The target is the regulatory protein RecX from Treponema.

Target sequence: MQDEDSSSANVNPFSIADICSTSSDLVKIINSEGVSFVTRPDYFDEDDFDGLVGECGCPISDESLEALLNAVRIYEAECTASAYLYRAEHSRFQLELKLKKKGFLAFEINPALDYLMGIGLLDDERFARAWLNTRVISKKEGRNRLASELAQRGVSFKIVEDVLNEFFSEHSEEDICREALEKQLINRVDKSRLMRKMYRLGFSVSTVNICLEGLENITDSF

Starting minibinder: MSDDERAAAYAEAKRAYRAEVFRLLMEYGRAESPEDKQLVYGLYERTRDRFRAEWPEYADSDD

Folding the sequences together gives this model.
Amino acid sequence: MQDEDSSSANVNPFSIADICSTSSDLVKIINSEGVSFVTRPDYFDEDDFDGLVGECGCPISDESLEALLNAVRIYEAECTASAYLYRAEHSRFQLELKLKKKGFLAFEINPALDYLMGIGLLDDERFARAWLNTRVISKKEGRNRLASELAQRGVSFKIVEDVLNEFFSEHSEEDICREALEKQLINRVDKSRLMRKMYRLGFSVSTVNICLEGLENITDSF
Amino acid sequence: MSDDERAAAYAEAKRAYRAEVFRLLMEYGRAESPEDKQLVYGLYERTRDRFRAEWPEYADSDD
Repeated sequence: MQDEDSSSANVNPFSIADICSTSSDLVKIINSEGVSFVTRPDYFDEDDFDGLVGECGCPISDESLEALLNAVRIYEAECTASAYLYRAEHSRFQLELKLKKKGFLAFEINPALDYLMGIGLLDDERFARAWLNTRVISKKEGRNRLASELAQRGVSFKIVEDVLNEFFSEHSEEDICREALEKQLINRVDKSRLMRKMYRLGFSVSTVNICLEGLENITDSF
Repeated sequence: MSDDERAAAYAEAKRAYRAEVFRLLMEYGRAESPEDKQLVYGLYERTRDRFRAEWPEYADSDD
């Protein structure tokens, strides 16, 4: 009688019984025990998905098992990232950090985030605009600070430049600087300390000096 | 150990390894939460890495 020890392990738990497509480019891969795994054909390298399809009804090969596992992990990274994006806009960089903290590796993260960018759910420019609109409601900061904060969140310099140019075409940095400056003048600080504070808030020296000239006729000498 | 004895030991270890991998992947497919899936996948990775470390001369030879 043939010994089934290695064959029965291959035949029973991971013989692929069916592969079903959905309308969303998802596939559901169902093994001989009725357990399902969901992923996308695009998460398989080259011909690996077709190889998996060709093994239906047979014990899964080691190559197809590894390809399946990799694909389902990428899909899990996608689902995790999608849950974050459903709650709020994120930059790609922010999601990379969150997924790494969850235990995903770069080769699992990158295809998932590429897919989300391709369908428009992940968009760094949309993130930058949303972040900027929220930030300027709560804080009066200049261009240089806002650029630095967006860059720290992983937004490319090209996108930062475009978003800030658009924003300041509709909003006066000088007016924002004046509002910030008026708050600082309550405490009667010297000019050197004032200039350092305004620089940290992101305003150029020339912008601050213009705003100071406009206020000197109203405020006391310091 | 002879080449034949080493190969027989590998074949036996491979069967045990595949059985454990299949068990872990069944748990992965049945897990309902992302946290549980991540935990089970980590166990699979460690199992795979230990097996490969014990049998380095057989990496990529399972064709």

All structures and binding outcomes here are computed predictions, not measurements.

In the binder's second helix, Glu45 lies near the target's like-charged Glu108. Is mutating glutamate 45 to arginine worth pursuing?

Result: Yes, predicted binding is far better, and this candidate becomes the baseline. Arg45 rests against target Leu105, while binder Tyr41 reaches target Glu108 and binder Arg48 pairs with target Glu66. Relieving charge repulsion probably explains the gain.

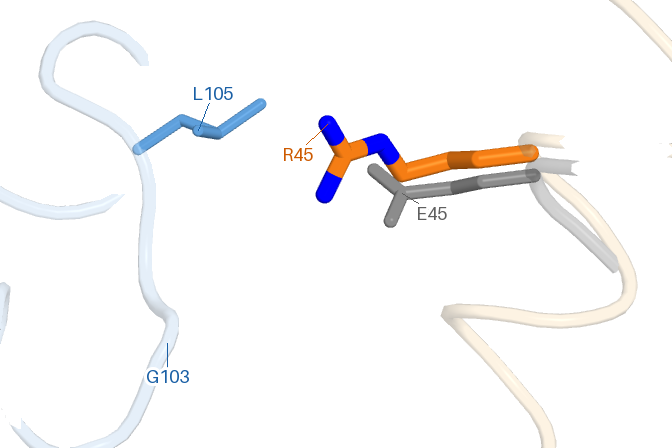
Glutamate 45 to arginine beside target Gly103 and Leu105, with the old side chain gray, the new one orange and target residues blue. Dashes in these pictures mark polar contacts in a single prediction; a bond that most other predictions lack is treated as absent in the text.

In the first helix, binder Phe22 touches target Pro13, Phe14, Ile60 and Leu65. What is the verdict on phenylalanine 22 to tyrosine?

Result: Neutral in the prediction, so the baseline stays. Tyr22 loses Ile60 but keeps the rest, and its hydroxyl finds no target partner.

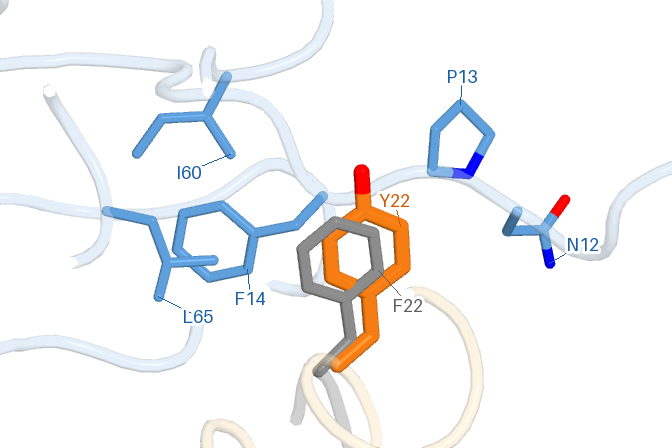
Phenylalanine 22 to tyrosine, with target Pro13, Phe14, Ile60 and Leu65.

Binder Gln38, in the second helix, hydrogen-bonds to target Arg73 and the Gly103 backbone. How does glutamine 38 to methionine change affinity?

Result: Predicted affinity holds steady, and Gln38 stays. Methionine lies against target Arg73, Gly103 and Phe104, apparently trading hydrogen bonds for comparable packing.

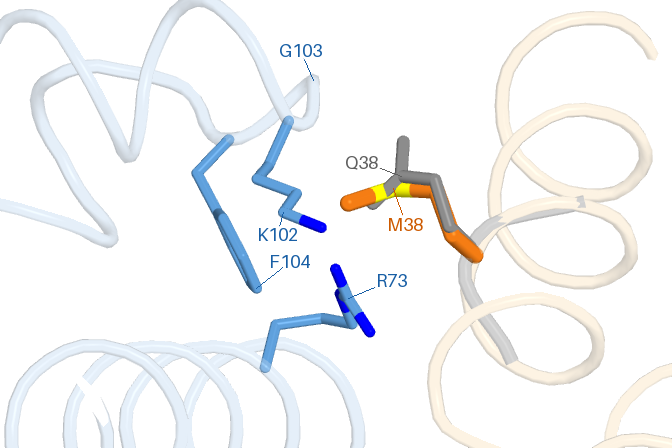
Glutamine 38 to methionine, with target Arg73, Gly103 and Phe104.

Binder Met26, in the first helix, touches target Phe14, Glu33 and Val35. Is methionine 26 to tryptophan worth pursuing?

Result: No, it is predicted to bind worse and is dropped. Tryptophan hydrogen-bonds to Glu33 but loses Phe14, and binder Arg30 leaves Val35. The rigid ring may fit less well than a flexible chain.

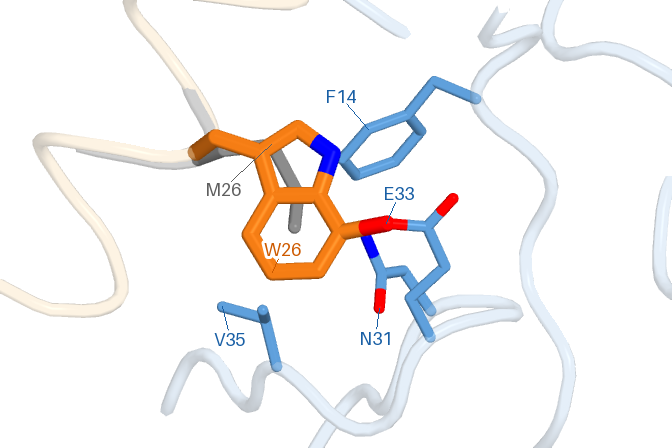
Methionine 26 to tryptophan, with target Phe14, Glu33 and Val35.

Neighboring binder Leu25 sits against target Phe14, Leu65 and Leu69. What is the verdict on leucine 25 to phenylalanine?

Result: Neutral as modelled, so leucine remains. The ring also reaches target Phe37 and Leu68, suggesting that this hydrophobic patch accepts extra bulk without rewarding it.

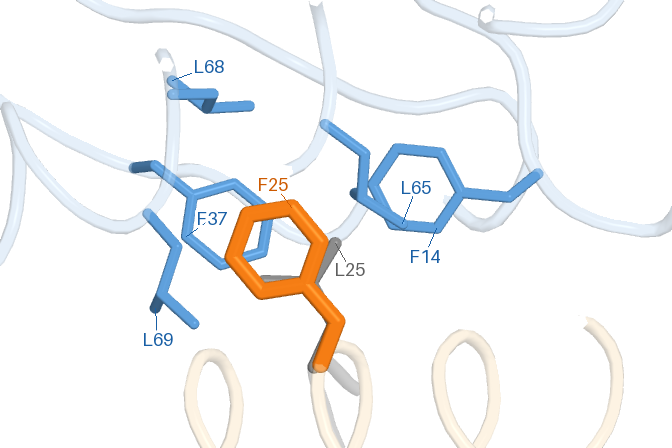
Leucine 25 to phenylalanine, with target Phe14, Phe37, Leu65, Leu68 and Leu69.

One turn earlier, binder Val21 touches target Leu65. How does valine 21 to threonine change affinity?

Result: It probably leaves predicted affinity unchanged, and the baseline stands. Threonine, similar in shape but more polar, only grazes Leu65.

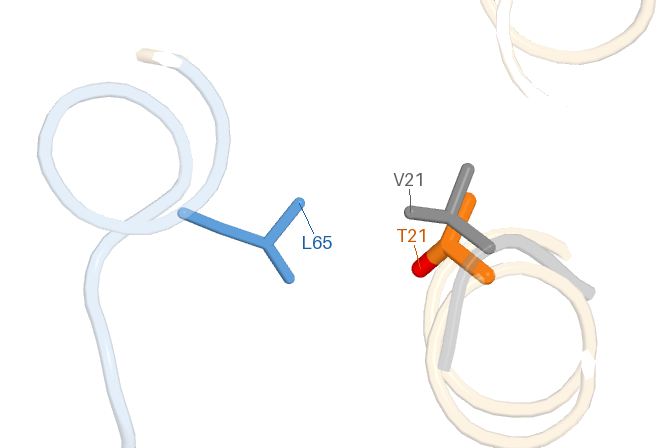
Valine 21 to threonine, with target Leu65.

Binder Phe22 and Met26 share target Phe14, with the former also on Pro13, Ile60 and Leu65, and the latter on Glu33 and Val35. Is phenylalanine 22 to tyrosine plus methionine 26 to arginine worth pursuing?

Result: Yes, predicted binding improves, and both mutations join the baseline. Tyr22 adds target Val11 and a hydrogen bond to the Ile60 backbone. Arg26 forms a salt bridge with Glu33 and hydrogen-bonds to the backbone of target Asn12 and Pro13. Tyrosine alone is neutral, so the gain likely comes from arginine suiting this polar edge, or from the combination.

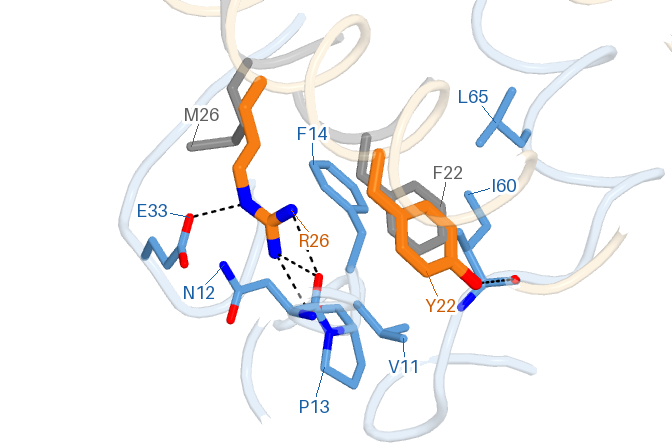
Phenylalanine 22 to tyrosine and methionine 26 to arginine, with target Asn12, Pro13, Phe14, Glu33 and Ile60.

Binder Val21 still touches target Leu65. What is the verdict on valine 21 to threonine in this baseline?

Result: Beneficial in the prediction, and it is carried forward. Threonine keeps Leu65, binder Leu25 reaches target Leu68, and binder Tyr41 hydrogen-bonds to target Asn70. Its own contact does not explain the gain, but the earlier neutral outcome suggests that context matters.

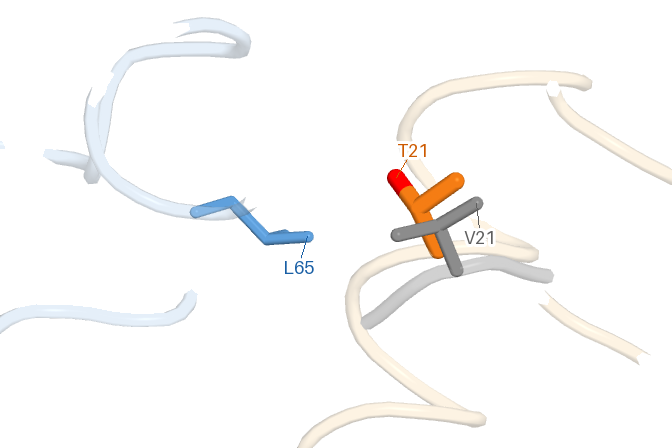
Valine 21 to threonine, with target Leu65.

Binder Arg30, in the first helix, pairs with target Glu33 and touches Val35. How does arginine 30 to isoleucine change affinity?

Result: Little change is predicted, and arginine stays. Isoleucine loses the salt bridge and merely brushes Val35, perhaps tolerably because binder Arg26 also engages Glu33.

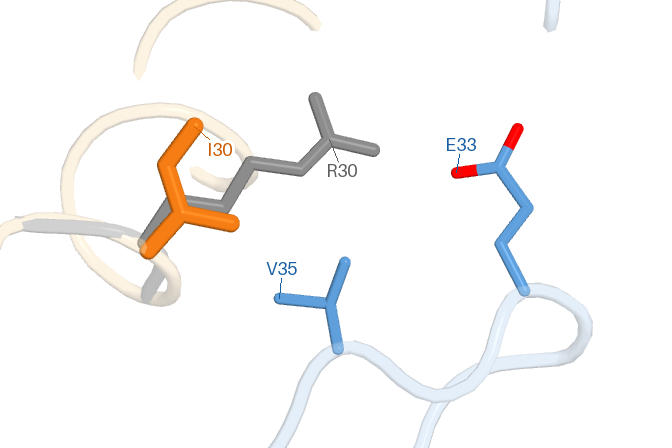
Arginine 30 to isoleucine, with target Glu33 and Val35.

Binder Leu25 contacts target Phe14, Phe37, Leu65, Leu68 and Leu69. A turn later, binder Tyr28 covers target Phe37, Leu69, Val72 and Arg73, hydrogen-bonding to the last. Is leucine 25 to isoleucine plus tyrosine 28 to leucine worth pursuing?

Result: No, predicted binding is far worse, and neither is kept. Ile25 loses Leu68, while Leu28 only skims Phe37 and Leu69 and cannot bond to Arg73. Position 28 loses more, but the effects are not separated.

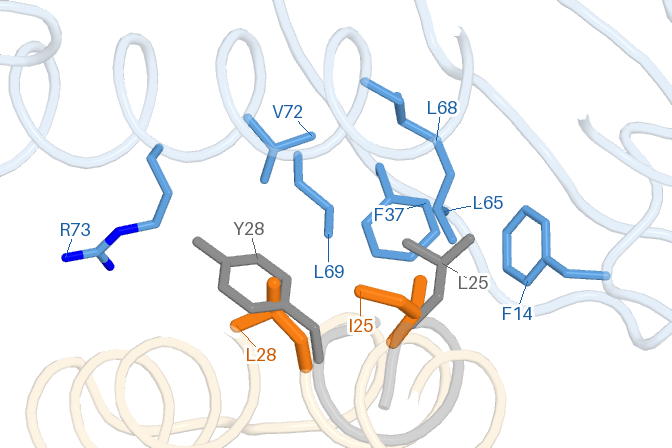
Leucine 25 to isoleucine and tyrosine 28 to leucine, with target Phe37, Leu68, Leu69 and Arg73.

Binder Gly29, in the first helix, lightly touches target Val35, Ser36 and Phe37, while binder Tyr44, in the second, rests on target Leu65 and Leu69. What is the verdict on glycine 29 to lysine plus tyrosine 44 to asparagine?

Result: Strongly detrimental in the prediction, and both are discarded. No reliable binding arrangement emerges. Lysine may crowd the target, asparagine may leave the leucines uncovered, or both.

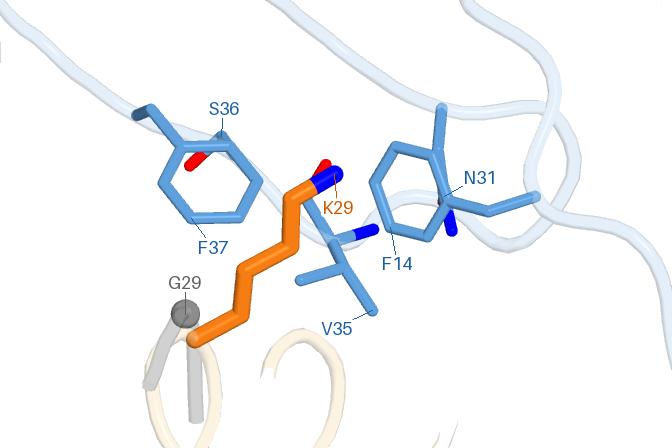
Glycine 29 to lysine, overlaid on the baseline pose, with target Val35, Ser36 and Phe37.

Binder Lys14, in the first helix, forms a salt bridge with target Asp62. How does lysine 14 to leucine change affinity?

Result: Predicted affinity is about the same, so lysine stays. Leucine hardly reaches Asp62, but binder Tyr58 gains a hydrogen bond to it, possibly compensating.

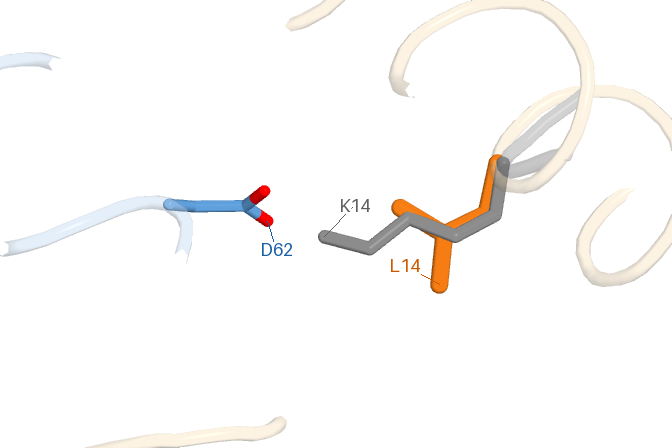
Lysine 14 to leucine, with target Asp62.

Binder Tyr44 covers target Leu65 and Leu69, and the binder's terminal Asp63 grazes target Glu63. Is tyrosine 44 to glutamate plus aspartate 63 to threonine worth pursuing?

Result: No, it is predicted to bind far worse and is set aside. The modelled placement is too uncertain to show contacts. A negative charge beside the leucines and target Glu66 is a plausible cause, though neither mutation is tested alone.

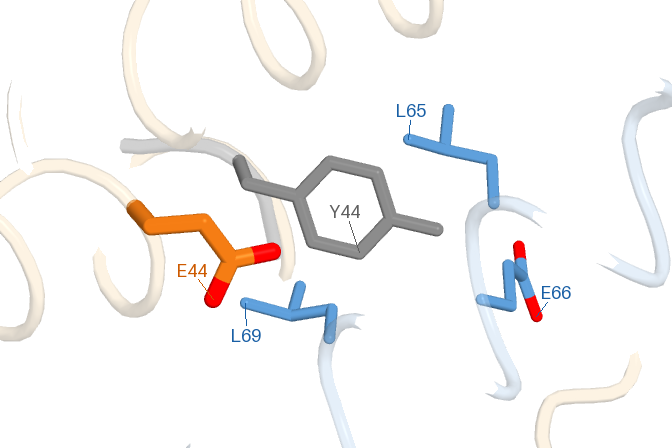
Tyrosine 44 to glutamate, with target Leu65, Glu66 and Leu69.

Binder Leu25 sits in the hydrophobic patch around target Phe14 and Leu69, and binder Tyr28 lies across target Phe37 and bonds to Arg73. What is the verdict on leucine 25 to phenylalanine plus tyrosine 28 to phenylalanine?

Result: Strongly detrimental as modelled, so the baseline stands. Phe25 keeps leucine's partners, but Phe28 loses Phe37 and the hydrogen bond. Since Phe25 is neutral in an earlier baseline, suspicion falls on position 28.

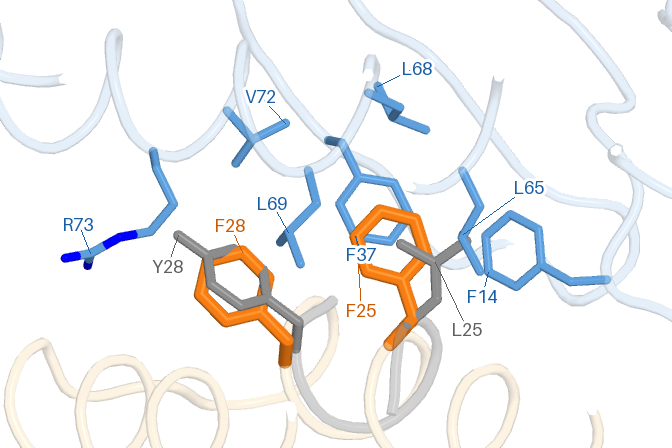
Leucine 25 and tyrosine 28 both to phenylalanine, with target Phe14, Phe37, Leu69 and Arg73.

Binder Arg15, in the first helix, brushes target Ser8 and Val11, while binder Tyr28 spans target Phe37, Leu69, Val72 and Arg73. How does arginine 15 to serine plus tyrosine 28 to glutamate change affinity?

Result: Predicted affinity falls sharply, and neither is kept. No trustworthy complex emerges. Glutamate could in principle pair with Arg73 but probably cannot replace the ring's packing; serine's share is unknown.

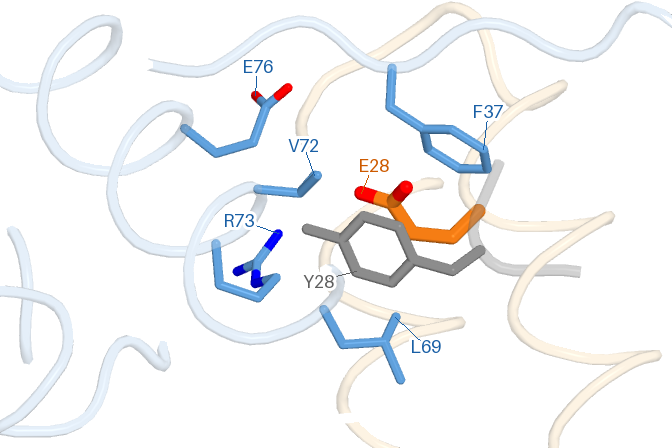
Tyrosine 28 to glutamate, with target Phe37, Leu69, Val72 and Arg73.

Binder Tyr28 both packs against that surface and hydrogen-bonds to target Arg73. Is tyrosine 28 to phenylalanine alone worth pursuing?

Result: No, predicted binding is far worse, and tyrosine stays. The ring keeps its packing partners, but the hydrogen bond disappears, as does the salt bridge from binder Lys37 to target Glu76. The hydroxyl appears to be an anchor, consistent with the decline of every candidate lacking it.

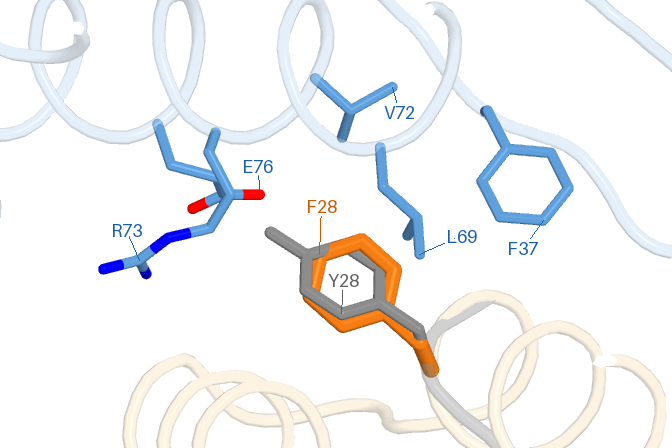
Tyrosine 28 to phenylalanine, with target Phe37, Leu69, Val72, Arg73 and Glu76.

The best design combines valine 21 to threonine, phenylalanine 22 to tyrosine, methionine 26 to arginine and glutamate 45 to arginine. It is predicted to bind far better than the start, with a confidently modelled interface.

Final sequence: MSDDERAAAYAEAKRAYRAETYRLLREYGRAESPEDKQLVYGLYRRTRDRFRAEWPEYADSDD

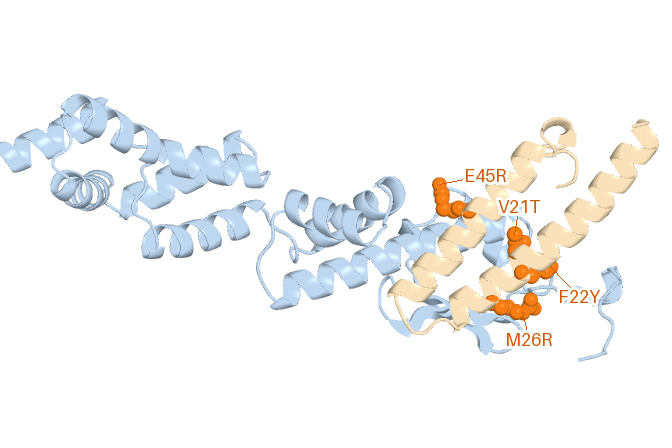
The final complex, with the target pale blue, the binder pale orange and mutated side chains as orange spheres.

For this target, the predictions favor a hydrophobic center ringed by polar partners. Binder position 25 takes leucine or phenylalanine against target Phe14, Leu65 and Leu69, and position 28 needs tyrosine, whose hydroxyl reaches target Arg73. Binder Tyr44 and Gly29 are safest retained, although they are changed only in paired mutations.

At the edges, the models favor binder Arg45 near target Glu108, and binder Tyr22 with Arg26 against the target's Val11 to Phe14 loop and Glu33. Binder Thr21 helps once that pair is present. Binder positions 14, 30 and 38 tolerate the nonpolar replacements tried, without gain. The predictions argue against glutamate at 45, tryptophan at 26, small polar or acidic residues at 44, and removing the hydroxyl at 28.